# Shaping a minibinder for a Lactobacillaceae acetyltransferase

The target is an acetyltransferase from the Lactobacillaceae, or possibly one domain of it.

Target sequence: MVVELKKLDMNHSLEFWELAFSDPKAEWRNWNGPYFDNHYPTRKDWVAGRELDYLENDMRKIIYVDGEMVGSVSAYYDDGYLERWLEVGLAIYDERKWGRGIGRQALELWIDELFQRISLPHVGLTTWSGNQRMMKLADRLGLKCEGRIRKVRYWQNTYYDSVKYGVLREEWENR

The binder is a 65-residue miniprotein with three helices facing the target.

Starting binder: ITLEELKKLDPTEREYVSTVSMLKEGKAPKSRVKRYFRWALEDAEADPNKPEIVRQAKEYLAALS

Computed backbone of the complex, before any changes:
Amino acid sequence: MVVELKKLDMNHSLEFWELAFSDPKAEWRNWNGPYFDNHYPTRKDWVAGRELDYLENDMRKIIYVDGEMVGSVSAYYDDGYLERWLEVGLAIYDERKWGRGIGRQALELWIDELFQRISLPHVGLTTWSGNQRMMKLADRLGLKCEGRIRKVRYWQNTYYDSVKYGVLREEWENR
Amino acid sequence: ITLEELKKLDPTEREYVSTVSMLKEGKAPKSRVKRYFRWALEDAEADPNKPEIVRQAKEYLAALS
């Protein structure tokens, strides 16, 4: 199994949209901050310009497993224009591919790249207590639980915690 | 076609050109190529300035039937 991160190829942009966003009932949506009012792009949104967010954005990469598109990784600044607080995201769009170490390998490659390319001391990952799979993944990566804000995420009549993980550059380099 | 040339096209043109490129690459399943041409045709039919794309997409769909 070979896991690779690559920018989205312009000739396969619709293929990625179809994998990621074409099914409004896709299982991965139930785990990606479902307590938000998430607005994933329609096909028309995508071709009108949303695809350029991937084609022109070096903070978004596609996960390939043995040459097949399976997911994406992302990075963003939690502090916006200050650009001092870097966070990562991960999605594997086909739930049949979960639990195979793909997400761990993808985030290892991604955090390596980000520390090489961006001179910040910290990379963070925020998830929620309803997403046990992501919490275990963060633990297996060696990320530290840096904060847990209890009962601030409401979904399906239940309050969940916001859980913040992170790693320092020197911790990552000595892992 | 380069990403720079692709960016100069409007969305309907980009969708059509990208689908033709996918077909010419020859790696995608026939069913996917047909589905993407149907999307390109749908969008082109909604745009009065795209009669050539309408005609060409119909020709590709017929050839792929």
């Amino acid at each position: 199994m070979v896991v690779e991160l690559k920018k989205l190829d312009m000739n396969h942009s619709l293929e990625f949209w179809e994998l990621a966003f074409s099914d409004p009932k896709a299982e991965w949506r139930n785990w990606n901050g479902p307590y938000f009012d998430n607005h994933y792009p329609t096909r028309k949104d995508w071709v009108a310009g949303r695809e350029l967010d991937y084609l022109e954005n070096d903070m978004r990469k596609i996960i390939y497993v043995d040459g097949e598109m399976v997911g994406s990784v992302s990075a963003y600044y939690d502090d916006g224009y200050l650009e001092r607080w870097l966070e990562v995201g991960l999605a594997i769009y086909d739930e049949r591919k979960w639990g195979r170490g793909i997400g761990r390998q993808a985030l290892e490659l991604w955090i390596d790249e980000l520390f090489q390319r961006i001179s910040l001391p910290h990379v963070g990952l925020t998830t929620w207590s309803g997403n046990q799979r992501m919490m275990k993944l963060a633990d297996r990566l060696g990320l530290k639980c840096e904060g847990r804000i209890r009962k601030v995420r409401y979904w399906q009549n239940t309050y969940y915690d916001s859980v913040k993980y992170g790693v320092l550059r020197e911790e990552w380099e000595n892992r | 076609i380069t990403l720079e040339e692709l960016k100069k096209l409007d969305p309907t043109e980009r969708e059509y050109v990208s689908t033709v490129s996918m077909l010419k690459e020859g790696k995608a399943p026939k069913s996917r190529v047909k589905r993407y041409f149907r999307w390109a045709l749908e969008d082109a039919e909604a745009d009065p300035n795209k009669p050539e794309i309408v005609r060409q997409a119909k020709e590709y769909l017929a050839a792929l039937s």

The site spans two largely helical stretches of the target, D9 to E18 and R43 to E56. Both mix charged and hydrophobic side chains. All structures and binding effects described here come from computer prediction, with no laboratory measurement behind them.

Each round makes one mutation in the binder and compares it with the parent sequence, the best design up to that point. Only improvements are carried forward.

## Round 1: What does Y36V do in helix 3?

Prediction: Y36V is a poorer predicted binder. The parent's tyrosine lies against target L14, E15 and E18, and hydrogen bonds to E18 and the backbone of E15. Valine has neither the reach nor the hydroxyl, which may explain the loss, but the variant cannot be placed reliably on the target.

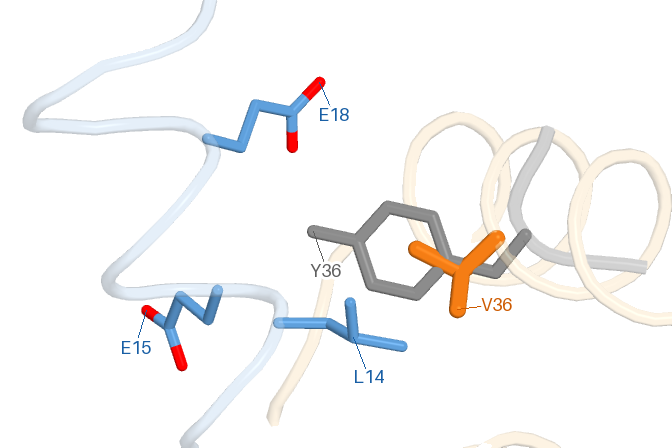
Y36V, with the old side chain in gray, the new one in orange and target L14, E15 and E18 in blue. Dashes in these pictures mark polar contacts in a single prediction; only those that persist from model to model count as bonds in the text.

## Round 2: How does Y36R compare?

Prediction: Y36R is also expected to hurt. Arginine could in principle pair with target E15 or E18, yet no trustworthy binding arrangement emerges. Opposite charge alone seems unable to replace the tyrosine's ring and hydroxyl.

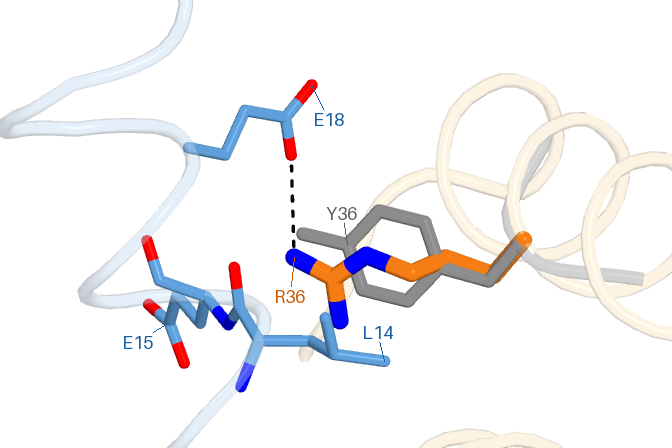
Y36R beside target L14, E15 and E18.

## Round 3: What happens with P11V in helix 2?

Prediction: P11V leaves predicted affinity about the same, so the parent sequence stays. Valine, another small nonpolar residue, rests on target V47 and A48 just as proline does. Elsewhere, binder E25 comes near the similarly charged target D9.

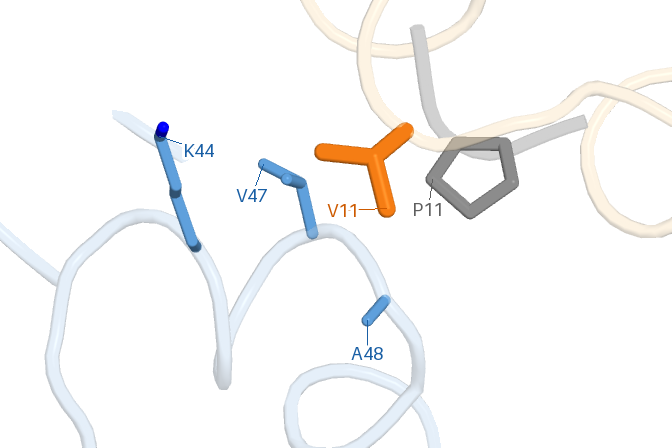
P11V with target K44, V47 and A48.

## Round 4: What is the effect of R14N in helix 2?

Prediction: With R14N, predicted affinity falls sharply. The arginine forms a salt bridge with target E51 and a hydrogen bond to the backbone of target V47. Asparagine is short and neutral, so it probably cannot do both jobs, though its own contacts are uncertain.

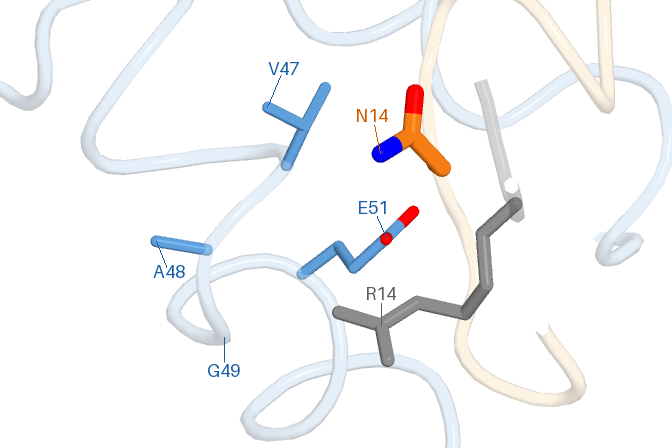
R14N laid onto the parent's pose, with target V47, A48, G49 and E51.

## Round 5: And what about R14K?

Prediction: Predicted affinity decreases with R14K, though less steeply. The variant's position on the target is again uncertain. Lysine keeps the positive charge, so the result suggests that arginine's longer reach and forked, hydrogen-bonding tip matter too.

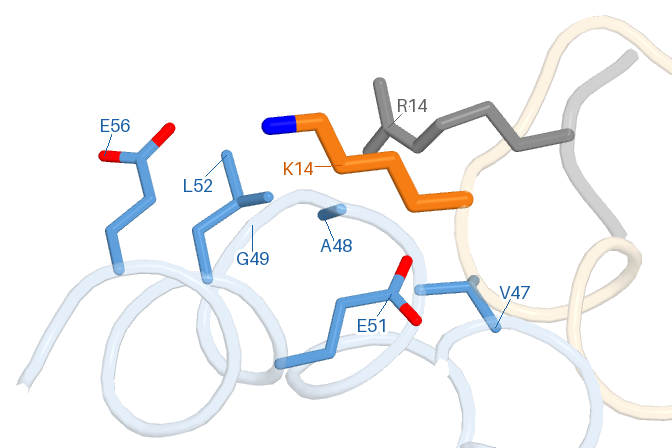
R14K overlaid on the parent's pose, near target V47, E51, L52 and E56.

## Round 6: How does L6F fare in helix 1?

Prediction: L6F is a far better predicted binder and becomes the parent sequence. Leucine touches only target M10, whereas phenylalanine reaches target L55 as well. The larger ring appears to bridge hydrophobic residues from both stretches of the site, burying more nonpolar surface.

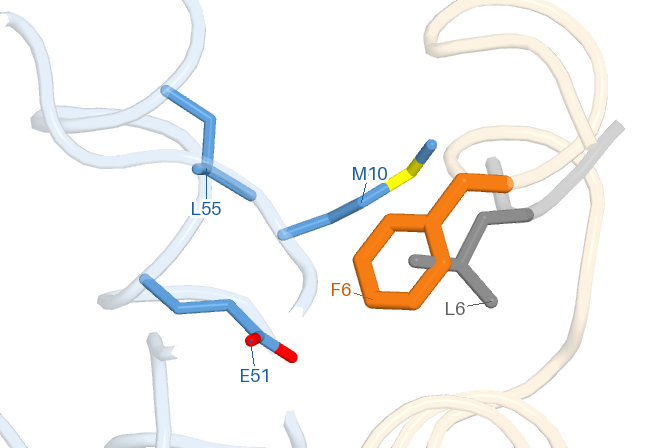
L6F among target M10, E51 and L55.

## Round 7: What follows from R14P?

Prediction: R14P is expected to hurt badly, and no dependable complex is modelled. Proline cannot supply arginine's bonds to target E51 and V47. It also lacks a backbone amide hydrogen and may distort helix 2.

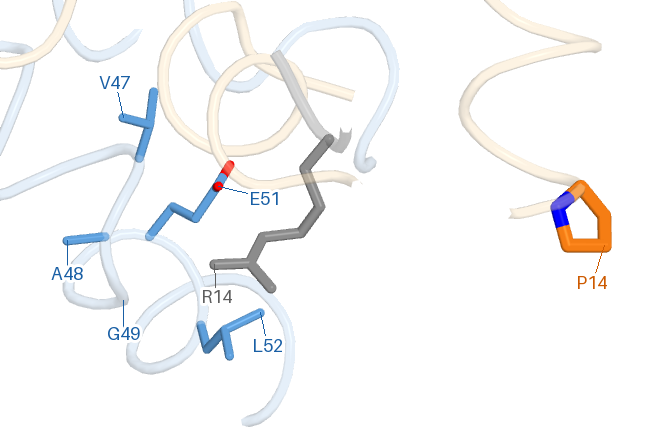
R14P superimposed on the parent's pose, with target V47, A48, E51 and L52.

## Round 8: What does R35P do in helix 3?

Prediction: R35P causes a large fall in predicted affinity. The salt bridge to target E18 disappears, and proline makes no lasting contact in its place. Binder R32 and D43 also lose their packing against target E15 and K44, respectively, so a disturbed helix may add to the cost of the missing charge.

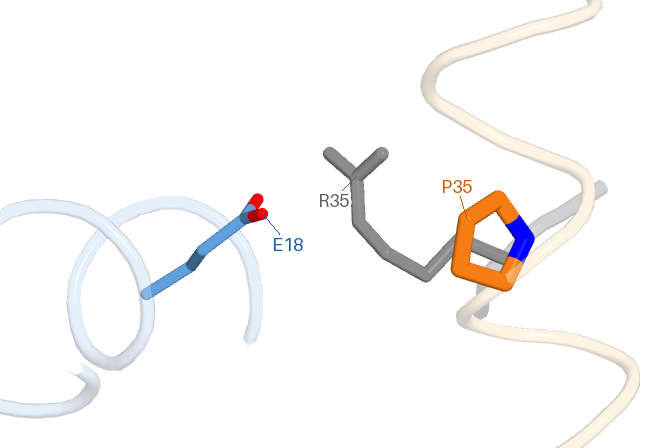
R35P next to target E18.

## Round 9: How does I1E play out at the N-terminus?

Prediction: Predicted affinity decreases with I1E. In this parent, the isoleucine sits in a loop and leans on target M10, while glutamate finds no stable partner. A charged group is probably a poor match for that greasy methionine. Binder K7 also loses its salt bridge to target E56.

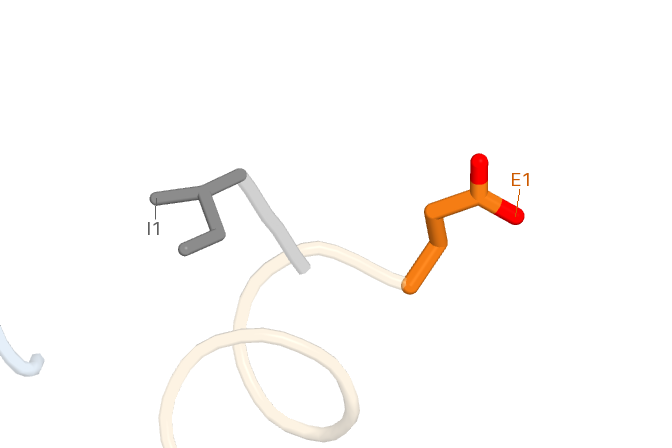
I1E with the old binder laid onto the new pose and no target residue close enough to draw.

## Round 10: What comes of Y36W?

Prediction: Y36W is a much poorer predicted binder. Tryptophan still touches target L14 and E15 and hydrogen bonds to target E18. However, it gives up packing on E18 and the hydrogen bonds this parent's tyrosine makes to the backbone of L14 and E15. Binder R32 and D43 lose some packing too. The position seems to need tyrosine's particular size and hydroxyl.

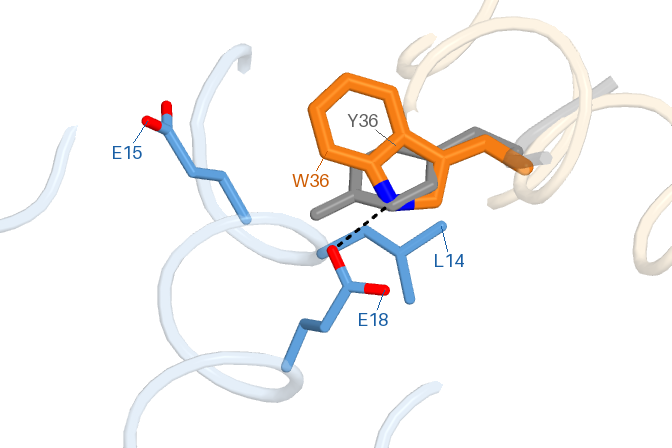
Y36W against target L14, E15 and E18.

## Round 11: Where does P11G lead?

Prediction: Predicted affinity rises, and P11G joins the parent sequence. Proline rests on target V47 and A48, while glycine only grazes V47. Binder L3 now meets target E56, and binder K7 loses its salt bridge there, as it did in round 9 with the opposite outcome. These contacts do not explain the gain.

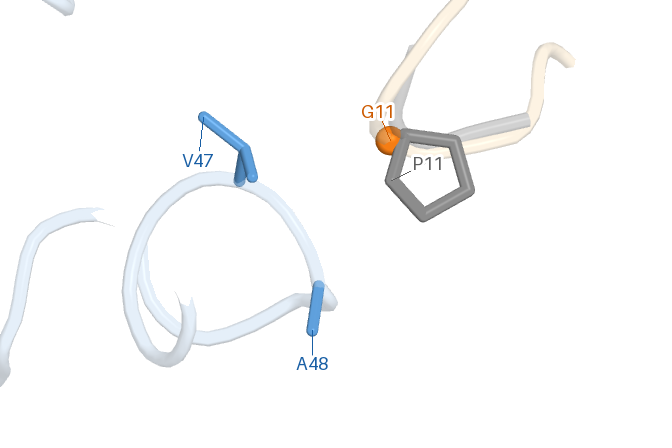
P11G alongside target V47 and A48.

## Round 12: What does R32D change in helix 3?

Prediction: R32D is expected to hurt. Arginine's salt bridge with target E15 is gone, and the aspartate sits close to target E18. Trading attraction for repulsion is the likely cause, and the return of binder K7's salt bridge to target E56 does not make up for it.

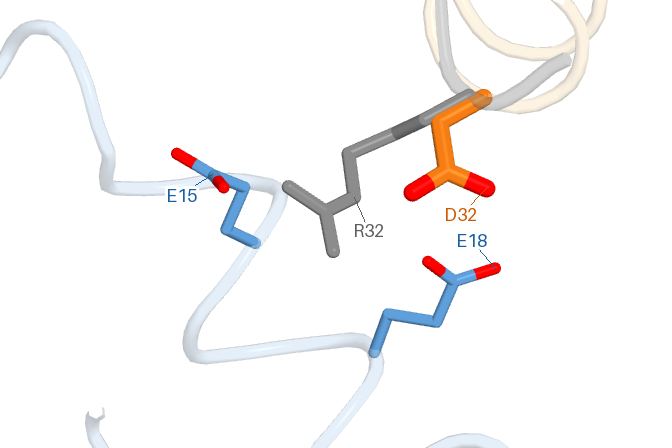
R32D facing target E15 and E18.

## Round 13: How does M22L fare in helix 2?

Prediction: M22L is expected to help, and it is carried forward. Methionine has no consistent contact with the target, but leucine settles against target E15. Its branched side chain may fit the nonpolar stem of that glutamate well enough to outweigh a lost hydrogen bond between binder S21 and target N11.

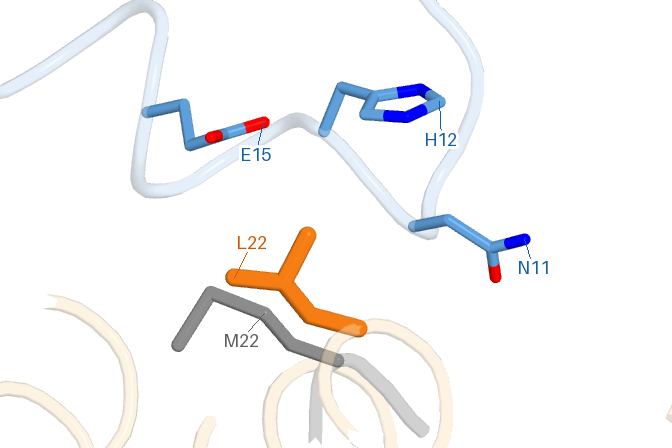
M22L with target N11, H12 and E15.

## Round 14: What does R14N do in the current parent sequence?

Prediction: Once more, R14N makes predicted affinity fall steeply. Here the arginine lies against target L52 as well as bonding to target E51 and V47, and the asparagine variant has no reliable placement. The mutations gained since round 4 apparently cannot cover for it.

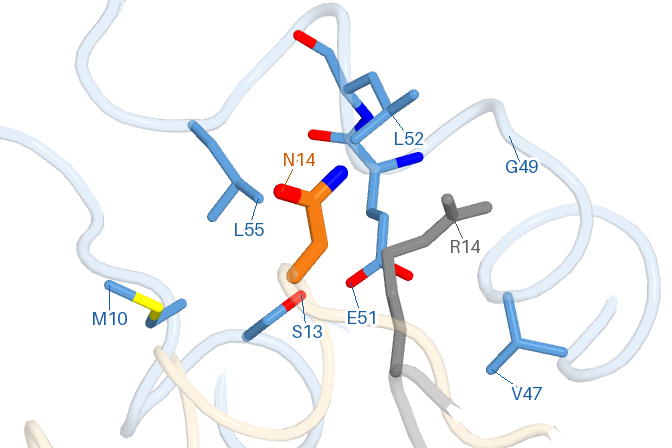
R14N laid onto the parent's pose, with target M10, V47, E51, L52 and L55.

## Round 15: What happens with R32L?

Prediction: R32L gives a poorer predicted binder. Arginine both touches target E15 and pairs with its charge, whereas leucine merely brushes target E18. Leucine brings no charge repulsion, so this result and round 12 together suggest that the arginine's own contacts are useful.

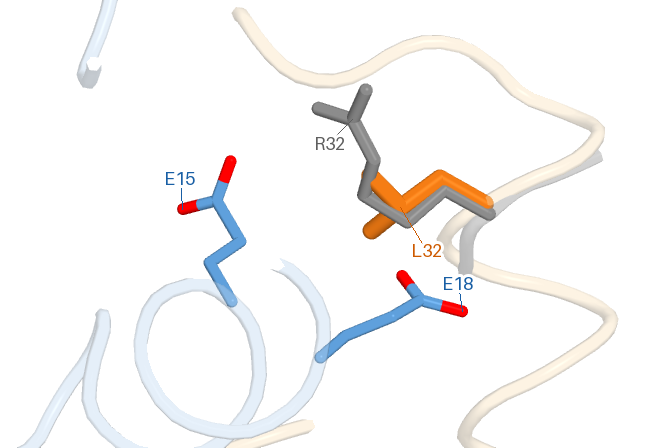
R32L near target E15 and E18.

## Round 16: What is the effect of S21G in helix 2?

Prediction: Predicted affinity increases, and S21G enters the parent sequence. Serine rests against target N11, which glycine hardly reaches. New contacts appear elsewhere: binder F6 meets target E51, binder E15 meets target L14, and binder S18 hydrogen bonds to the backbone of target M10. Removing the side chain may let the helix sit closer.

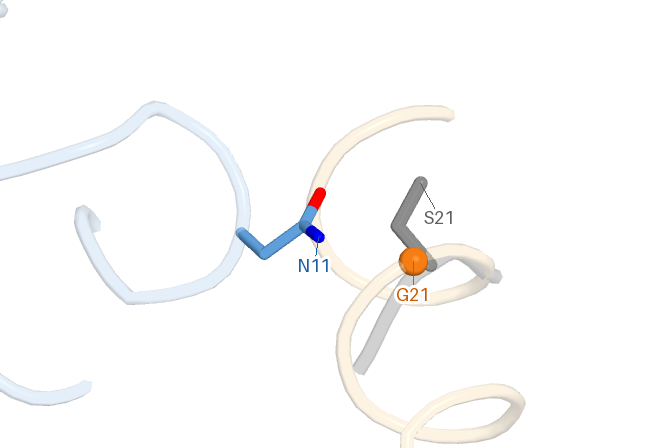
S21G beside target N11.

## Round 17: How does W39M play out in helix 3?

Prediction: With W39M, predicted affinity falls. Tryptophan spreads across target W17, E18 and R43, and methionine keeps only R43. Binder L22 and D43 also lose packing against the target. A slim, flexible chain probably cannot cover the surface that the broad ring does.

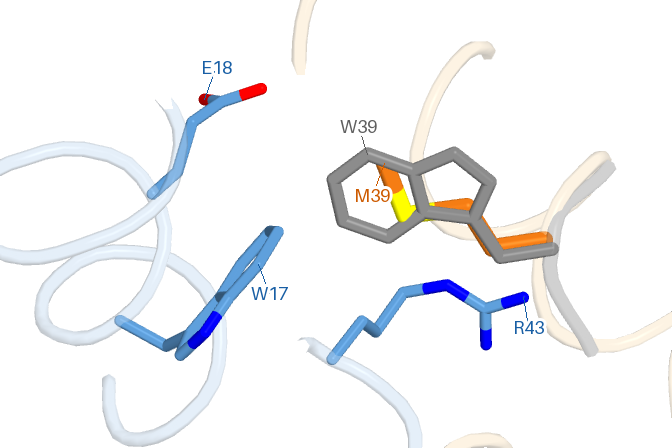
W39M with target W17, E18 and R43.

## What this target wants from a binder

The best design is the one from round 16, carrying L6F, P11G, S21G and M22L. It is a far better predicted binder than the start, and its interface is modelled with confidence.

Final binder: ITLEEFKKLDGTEREYVSTVGLLKEGKAPKSRVKRYFRWALEDAEADPNKPEIVRQAKEYLAALS

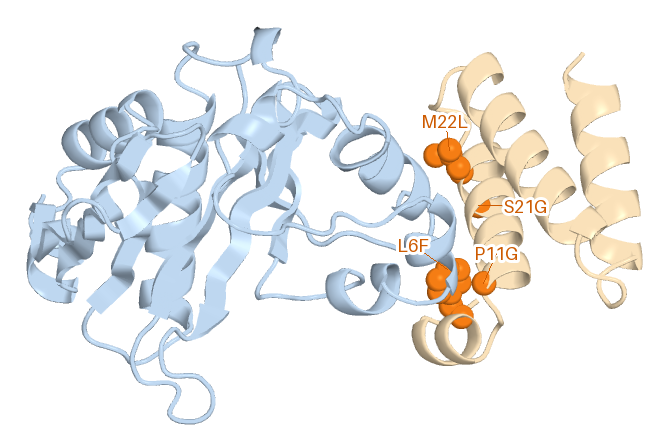
The final complex, with the target in pale blue, the binder in pale orange and side chains that differ from the start as orange spheres.

The predictions favor three aromatic residues on the binder. F6 spans target M10 and L55, W39 covers target W17, E18 and R43, and Y36 combines packing on target L14, E15 and E18 with hydrogen bonding. Valine, arginine and even tryptophan fall short at position 36.

They also favor arginines opposite the target's glutamates: binder R14 with target E51, binder R32 with target E15, and binder R35 with target E18. The evidence is strongest for R14, where even lysine is not enough, and weakest for R35, which is compared only with proline. Binder E15, E42 and D43 form modelled salt bridges with target R43, but no round tests them.

Along helix 2, the predictions prefer glycine at positions 11 and 21 and leucine at 22, so a side chain that touches the target is not always worth keeping. They disfavor proline in place of R14 or R35, acidic residues at binder positions 1 and 32, and slimmer replacements for the aromatic rings.